# Minibinder against a bacterial Ferritin/DPS domain-containing protein

The target was a Ferritin/DPS domain-containing protein from Bacteria, and the binder was a 79-residue minibinder. Every structure and every binding effect on this page was computed, and none was measured.

Target sequence: MSKAKTDKTAPELDTPTDLSPDAVNKISTALNTLLADAFALYLKTKNFHWHVSGRHFHDYHEMLDEQSDAIFATTDQLAERVRKLGGTTLKSVSQISKLQTIKDNNEEYVPPREMLRELMEDNKHIAAAMRKAHGLCDDNDDPATAGLLETFIDETERRTWFLFEASRQEGSNAA

Starting design: SRAAVEARMDSFVQQFSKEAHRIEKNNPPKEAARRFREAYARYRGKIERLARENGMEREAQEFLRELYDIFQYYLRKVQ

The starting design met the target with two of its helices, helix 1 and helix 3. Along helix 1, binder D10 formed salt bridges with target R55 and R113. Q14 hydrogen-bonded to R113 and to the backbone of S167, S17 to E114 and R117, and H21 to E121. On helix 3, E62 and E66 faced R55, with E66 also reaching R113. Further along, I70 rested against P111, and Y73 sat among N105, E107, V110, P111 and E114. Y74 bonded to E114 and R117, and R76 paired with E107. The site was therefore rich in arginine, with some acidic residues and a small greasy patch around V110 and P111.

Each design below was compared with the running best. Most carried two substitutions at once, so their separate effects usually stayed unknown.

## Y73 and the R117 side of the interface

The first design paired H21→Y on helix 1 with Y73→I on helix 3. The combination is likely a setback, and a large one, so the starting design stayed the running best. H21 had touched R117 and E121, while Y73 had hydrogen-bonded to N105 and filled the space by P111. The variant's placement was too uncertain to read new contacts. Isoleucine cannot make a side-chain hydrogen bond, which may have contributed.

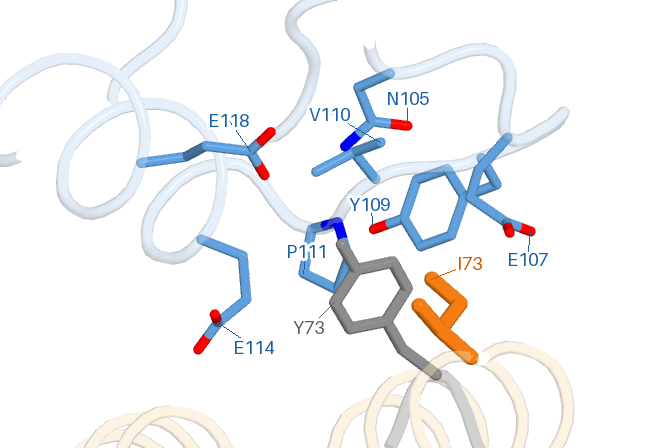
Close-up of Y73→I near target residues N105, P111 and E114, with the old side chain gray, the new one orange and the target blue. These views use one predicted model apiece and draw its polar contacts as dashes; the discussion ignores those that don't recur across predictions.

What was modeled next was S17→L with F63→D, and it appears to enhance binding to the target. Both were carried forward. S17's hydrogen bonds to E114 and R117 gave way to L17 lying against R113, E114 and R117. F63 had only rested on R55, whereas D63 formed a salt bridge with it. That new charge pairing plausibly helped, though E62 lost its own salt bridge to R55 and the two substitutions were not separated.

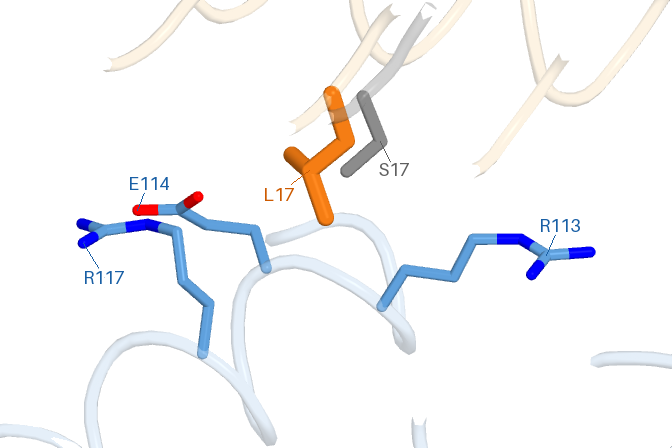
Close-up of S17→L with target residues R113, E114 and R117.

With E62→H and Y74→E, both on helix 3, predicted binding comes out weaker than for the running best, and neither was kept. H62 still leaned on R55. Y74 had hydrogen-bonded to E114 and R117; E74 gained a salt bridge with R117 but sat near E114, also negative. That repulsion may have offset the gain. E66 also lost its salt bridge with R55.

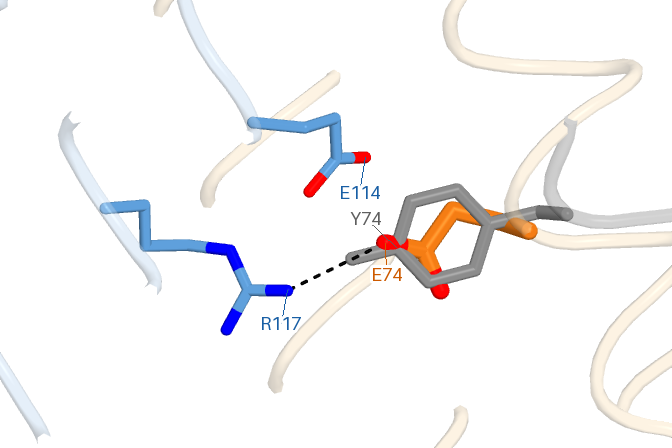
Close-up of Y74→E with target residues E114 and R117.

## The acidic positions of helix 1 and their neighbors

Should D10→E and H21→D be adopted, the model expects the target to be held more tightly; both were carried forward. D10 had bridged R113 and bonded to the backbone of G171. E10 bridged both R55 and R113 and hydrogen-bonded to H56. H21's hydrogen bond to R117 became a salt bridge from D21, despite nearby E121, and binder K25 now paired with E121. Added charge pairing with the arginines is a reasonable explanation, shared between the two changes.

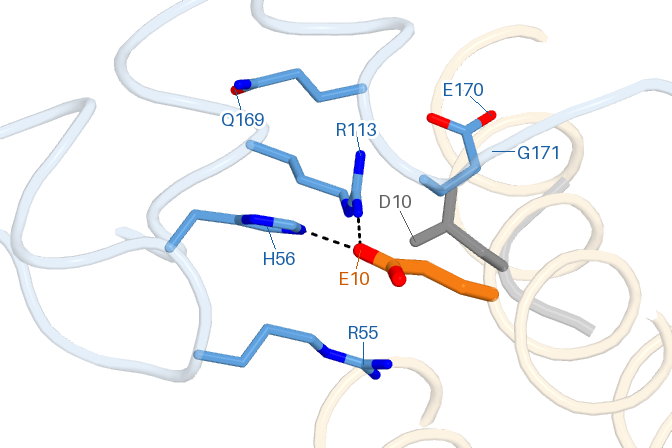
Close-up of D10→E with target residues R55, H56, R113, E170 and G171.

Mutation: A7→Y with E62→K | predicted binding call: greatly weakened relative to the running best. The running best was unchanged. A7 had only grazed E170 and G171, and E62 had formed a salt bridge with R55. No reliable pose emerged, so the new contacts are unknown. A lysine at 62 would bring positive charge toward R55, a likely liability, but the bulk of Y7 could equally have mattered.

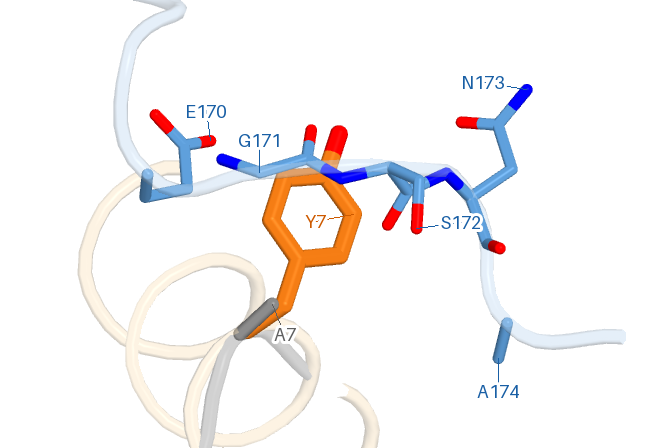
Close-up of A7→Y, laid onto the earlier design's pose, with target residues E170, G171, S172, N173 and A174.

D21→E on helix 1 together with I70→T on helix 3 is likely a severe setback, and neither was adopted. D21 had bridged R117, and I70 had rested against P111. The variant could not be placed with confidence. Glutamate keeps the negative charge, so charge alone does not explain the result; the more polar threonine may have suited P111 less well.

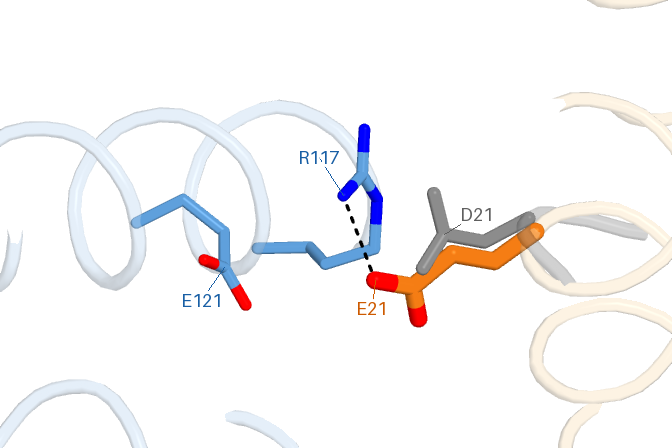
Close-up of D21→E with target residues R117 and E121.

## Y73 and the charged end of the site

What was modeled here was R8→Y with Y73→F, and it appears to impair binding to the target; the running best stood. R8 had made no lasting contact, and Y8 came to rest against S172. F73 kept its predecessor's contacts with E107, V110, P111 and E114 but lost the hydrogen bonds to N105 and E118. Losing the hydroxyl group is the likeliest reason, although R8→Y was changed too.

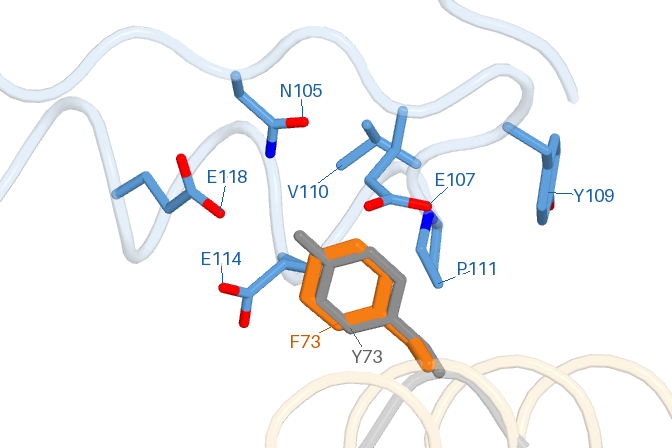
Close-up of Y73→F with target residues N105, E107, V110, P111, E114 and E118.

With E66→Q and Y73→W, both on helix 3, predicted binding comes out far weaker than for the running best, and both were dropped. E66 had formed salt bridges with R55 and R113, and Y73 had kept its hydrogen bonds to N105 and E118. The modeled pose was not trustworthy. Glutamine is uncharged and cannot form those salt bridges, while tryptophan is larger than tyrosine; either could have hurt.

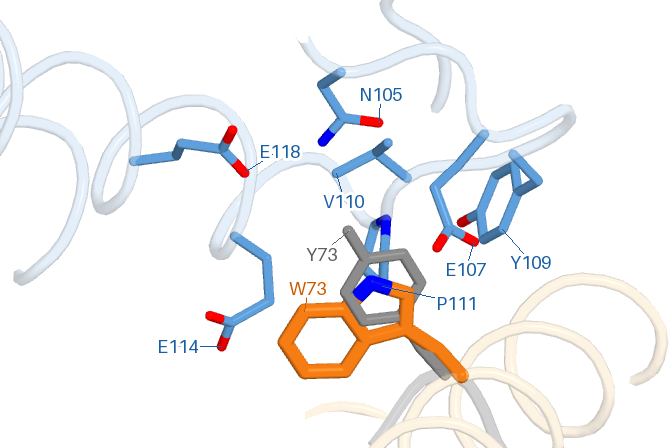
Close-up of Y73→W with target residues N105, E107, V110, P111, E114 and E118.

Should E10→R and E66→D be adopted, the target is predicted to be held much more weakly, and the running best was retained. E10 and E66 had both bridged R55 and R113. The model gave no dependable new position for either side chain. Arginine at 10 would put positive charge near two target arginines, a probable source of repulsion. Aspartate at 66 kept the charge on a shorter side chain, and its share is unclear.

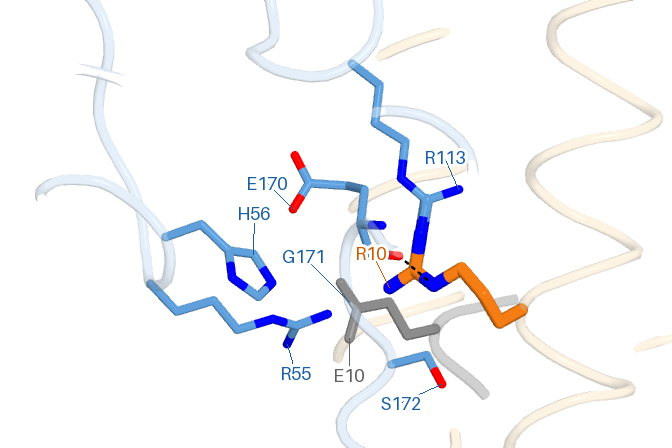
Close-up of E10→R with target residues R55, H56, R113 and E170.

## Positions 18 and 68, then E10 again

Mutation: K18→E with Y68→H | predicted binding call: improved relative to the running best. Both were carried forward. Neither position held a lasting target contact before or after the change. The one difference at the interface was that L17 again rested against E114. The contacts do not explain the gain.

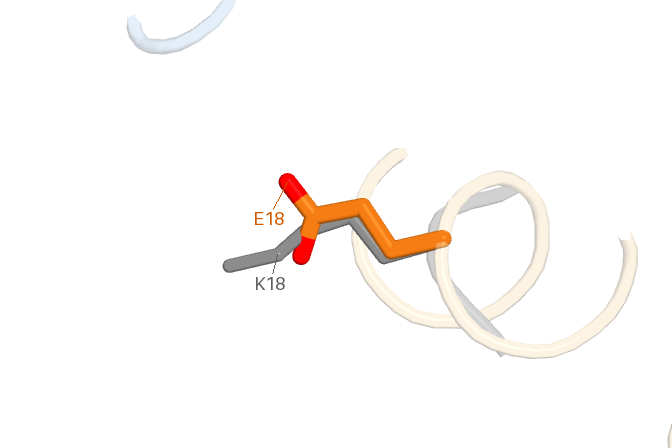
Close-up of K18→E, where no target residue is close enough to be drawn.

E10→D on helix 1 with D69→N on helix 3 is likely a major setback, and the running best kept E10 and D69. E10 had bridged R55 and R113 and hydrogen-bonded to H56 and to the backbone of G171; D69 had lain against Y109. No firm pose was obtained. Aspartate is shorter than glutamate and may not have reached as many partners, but it had been tolerated here in earlier designs, so D69→N may share the blame.

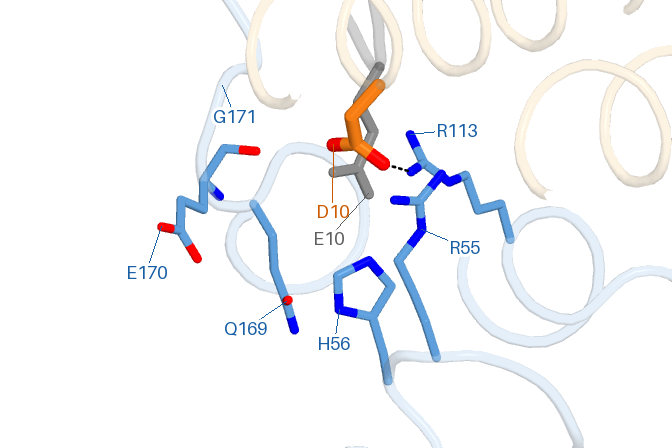
Close-up of E10→D with target residues R55, H56, R113, E170 and G171.

## Helix 1 from A7 to D21

What was modeled in this case was A7→S with D21→Q, and it appears to impair binding to the target badly. Neither was kept. S7 made only glancing contact with E170, G171, S172 and A174, much as A7 had with E170. Q21 still touched R117 but lost the salt bridge, and K25 lost its pairing with E121. The missing negative charge at 21 is the more likely reason.

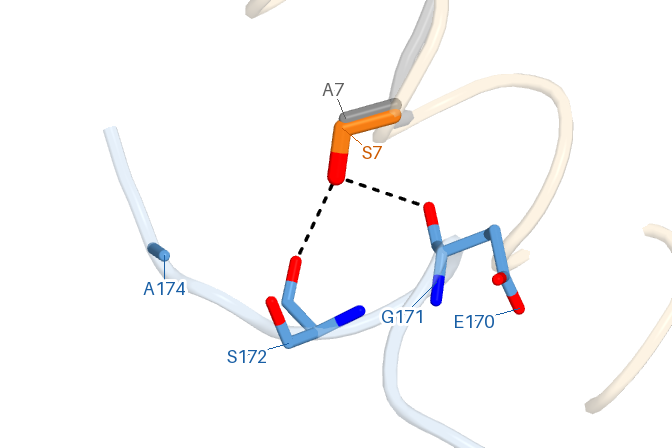
Close-up of A7→S with target residues E170, G171, S172 and A174.

With L17→Y and Y73→V, predicted binding comes out far weaker than for the running best, which stayed in place. L17 had rested against R113, E114 and R117, and Y73 had combined hydrogen bonds to N105 and E118 with contacts around P111. The prediction did not fix the variant's pose. Valine is smaller than tyrosine and has no hydroxyl, a plausible cause, but the bulkier Y17 was not tested alone.

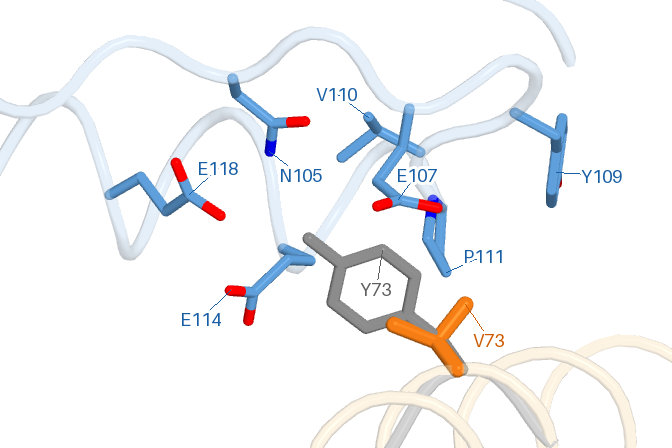
Close-up of Y73→V, laid onto the earlier design's pose, with target residues N105, E107, V110, P111, E114 and E118.

Should E10→Q and Y74→F be adopted, the target is expected to be held much more weakly, and both were set aside. Q10 touched only E170, losing the salt bridges to R55 and R113 and the hydrogen bonds to H56 and G171. F74 lost its hydrogen bonds to E114 and R117 and merely brushed E114. Removing the charge at 10 probably mattered, alongside the lost hydroxyl at 74.

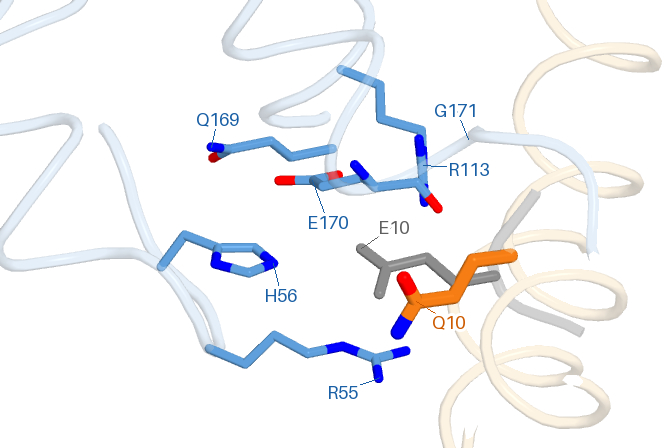
Close-up of E10→Q with target residues R55, H56, R113, E170 and G171.

## The end of helix 3, and Q14 with D21

Mutation: Y73→W with R76→L | predicted binding call: greatly weakened relative to the running best. Y73 and R76 were retained. By this stage R76 only skimmed Y109, while Y73 still held N105 and E118. New contacts could not be read reliably. Tryptophan had now fared badly with two different partners, which suggests that its larger ring system suits this position poorly.

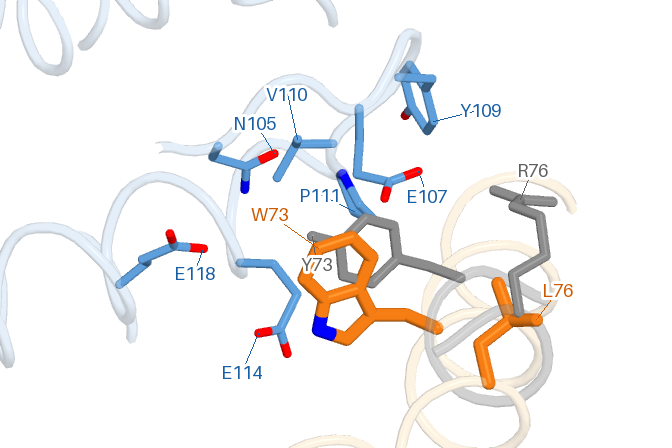
Close-up of Y73→W and R76→L with target residues N105, E107, Y109, V110, P111, E114 and E118.

Q14→N with D21→N, both on helix 1, is likely a large setback, and neither was adopted. N14 kept its hydrogen bond to R113 and gained one to E170, but lost contact with S167. N21 hydrogen-bonded to R117 without the former salt bridge. Loss of charge at 21 is again a plausible reason, though the shorter N14 may have contributed.

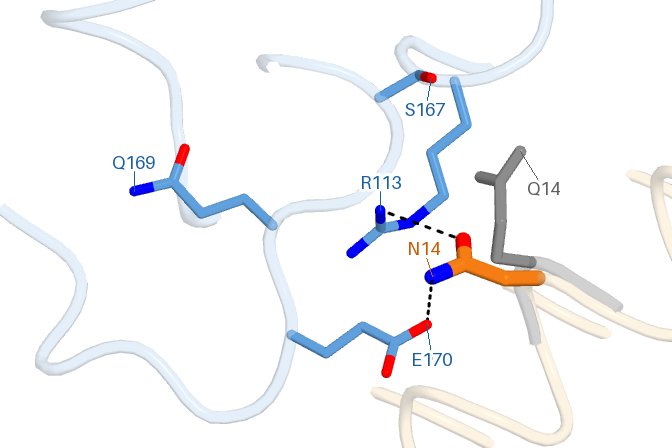
Close-up of Q14→N with target residues R113, S167, Q169 and E170.

## The final design

The overall best was the design carrying S17→L, F63→D, D10→E, H21→D, K18→E and Y68→H. It was predicted to bind far better than the starting design, with a confidently modeled interface.

Final design: SRAAVEARMESFVQQFLEEADRIEKNNPPKEAARRFREAYARYRGKIERLARENGMEREAQEDLRELHDIFQYYLRKVQ

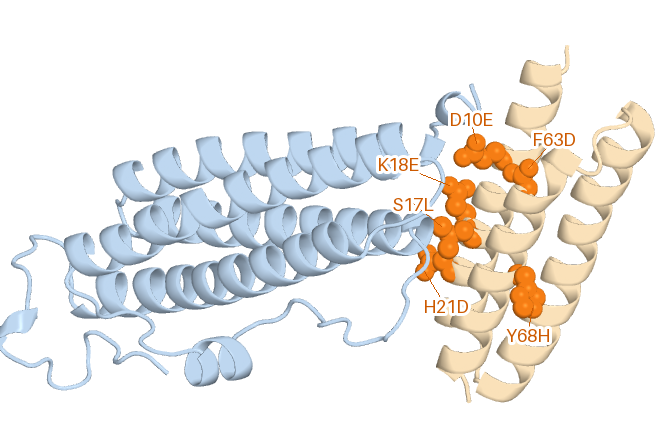
The whole final complex, with the target pale blue, the binder pale orange and the side chains that differ from the start shown as orange spheres.

## What this target wants from a binder

The predictions favor negative charge facing the target's arginines. Glutamate at 10 looked best for R55 and R113: arginine, glutamine and aspartate all fell well short there, each alongside another change. E66 served the same pair, and D63 added a salt bridge to R55. Aspartate at 21 suited R117. Neutral glutamine and asparagine both did poorly there, and so did glutamate, so charge alone may not be enough.

Position 73 favored tyrosine, which combined hydrogen bonds to N105 and E118 with an aromatic ring beside V110 and P111. Isoleucine, valine, phenylalanine and tryptophan all lost ground, always in company. Tyrosine at 74, bonded to E114 and R117, also outperformed glutamate and phenylalanine in paired tests.

Leucine at 17 and isoleucine at 70 supplied greasy contact, and their replacements did worse, again without being isolated. The things to avoid are positive charge near R55 and R113, loss of the acidic side chains that face arginine, and trading away the tyrosine hydroxyls. The gain from positions 18 and 68 remains unexplained, so it offers no contact rule.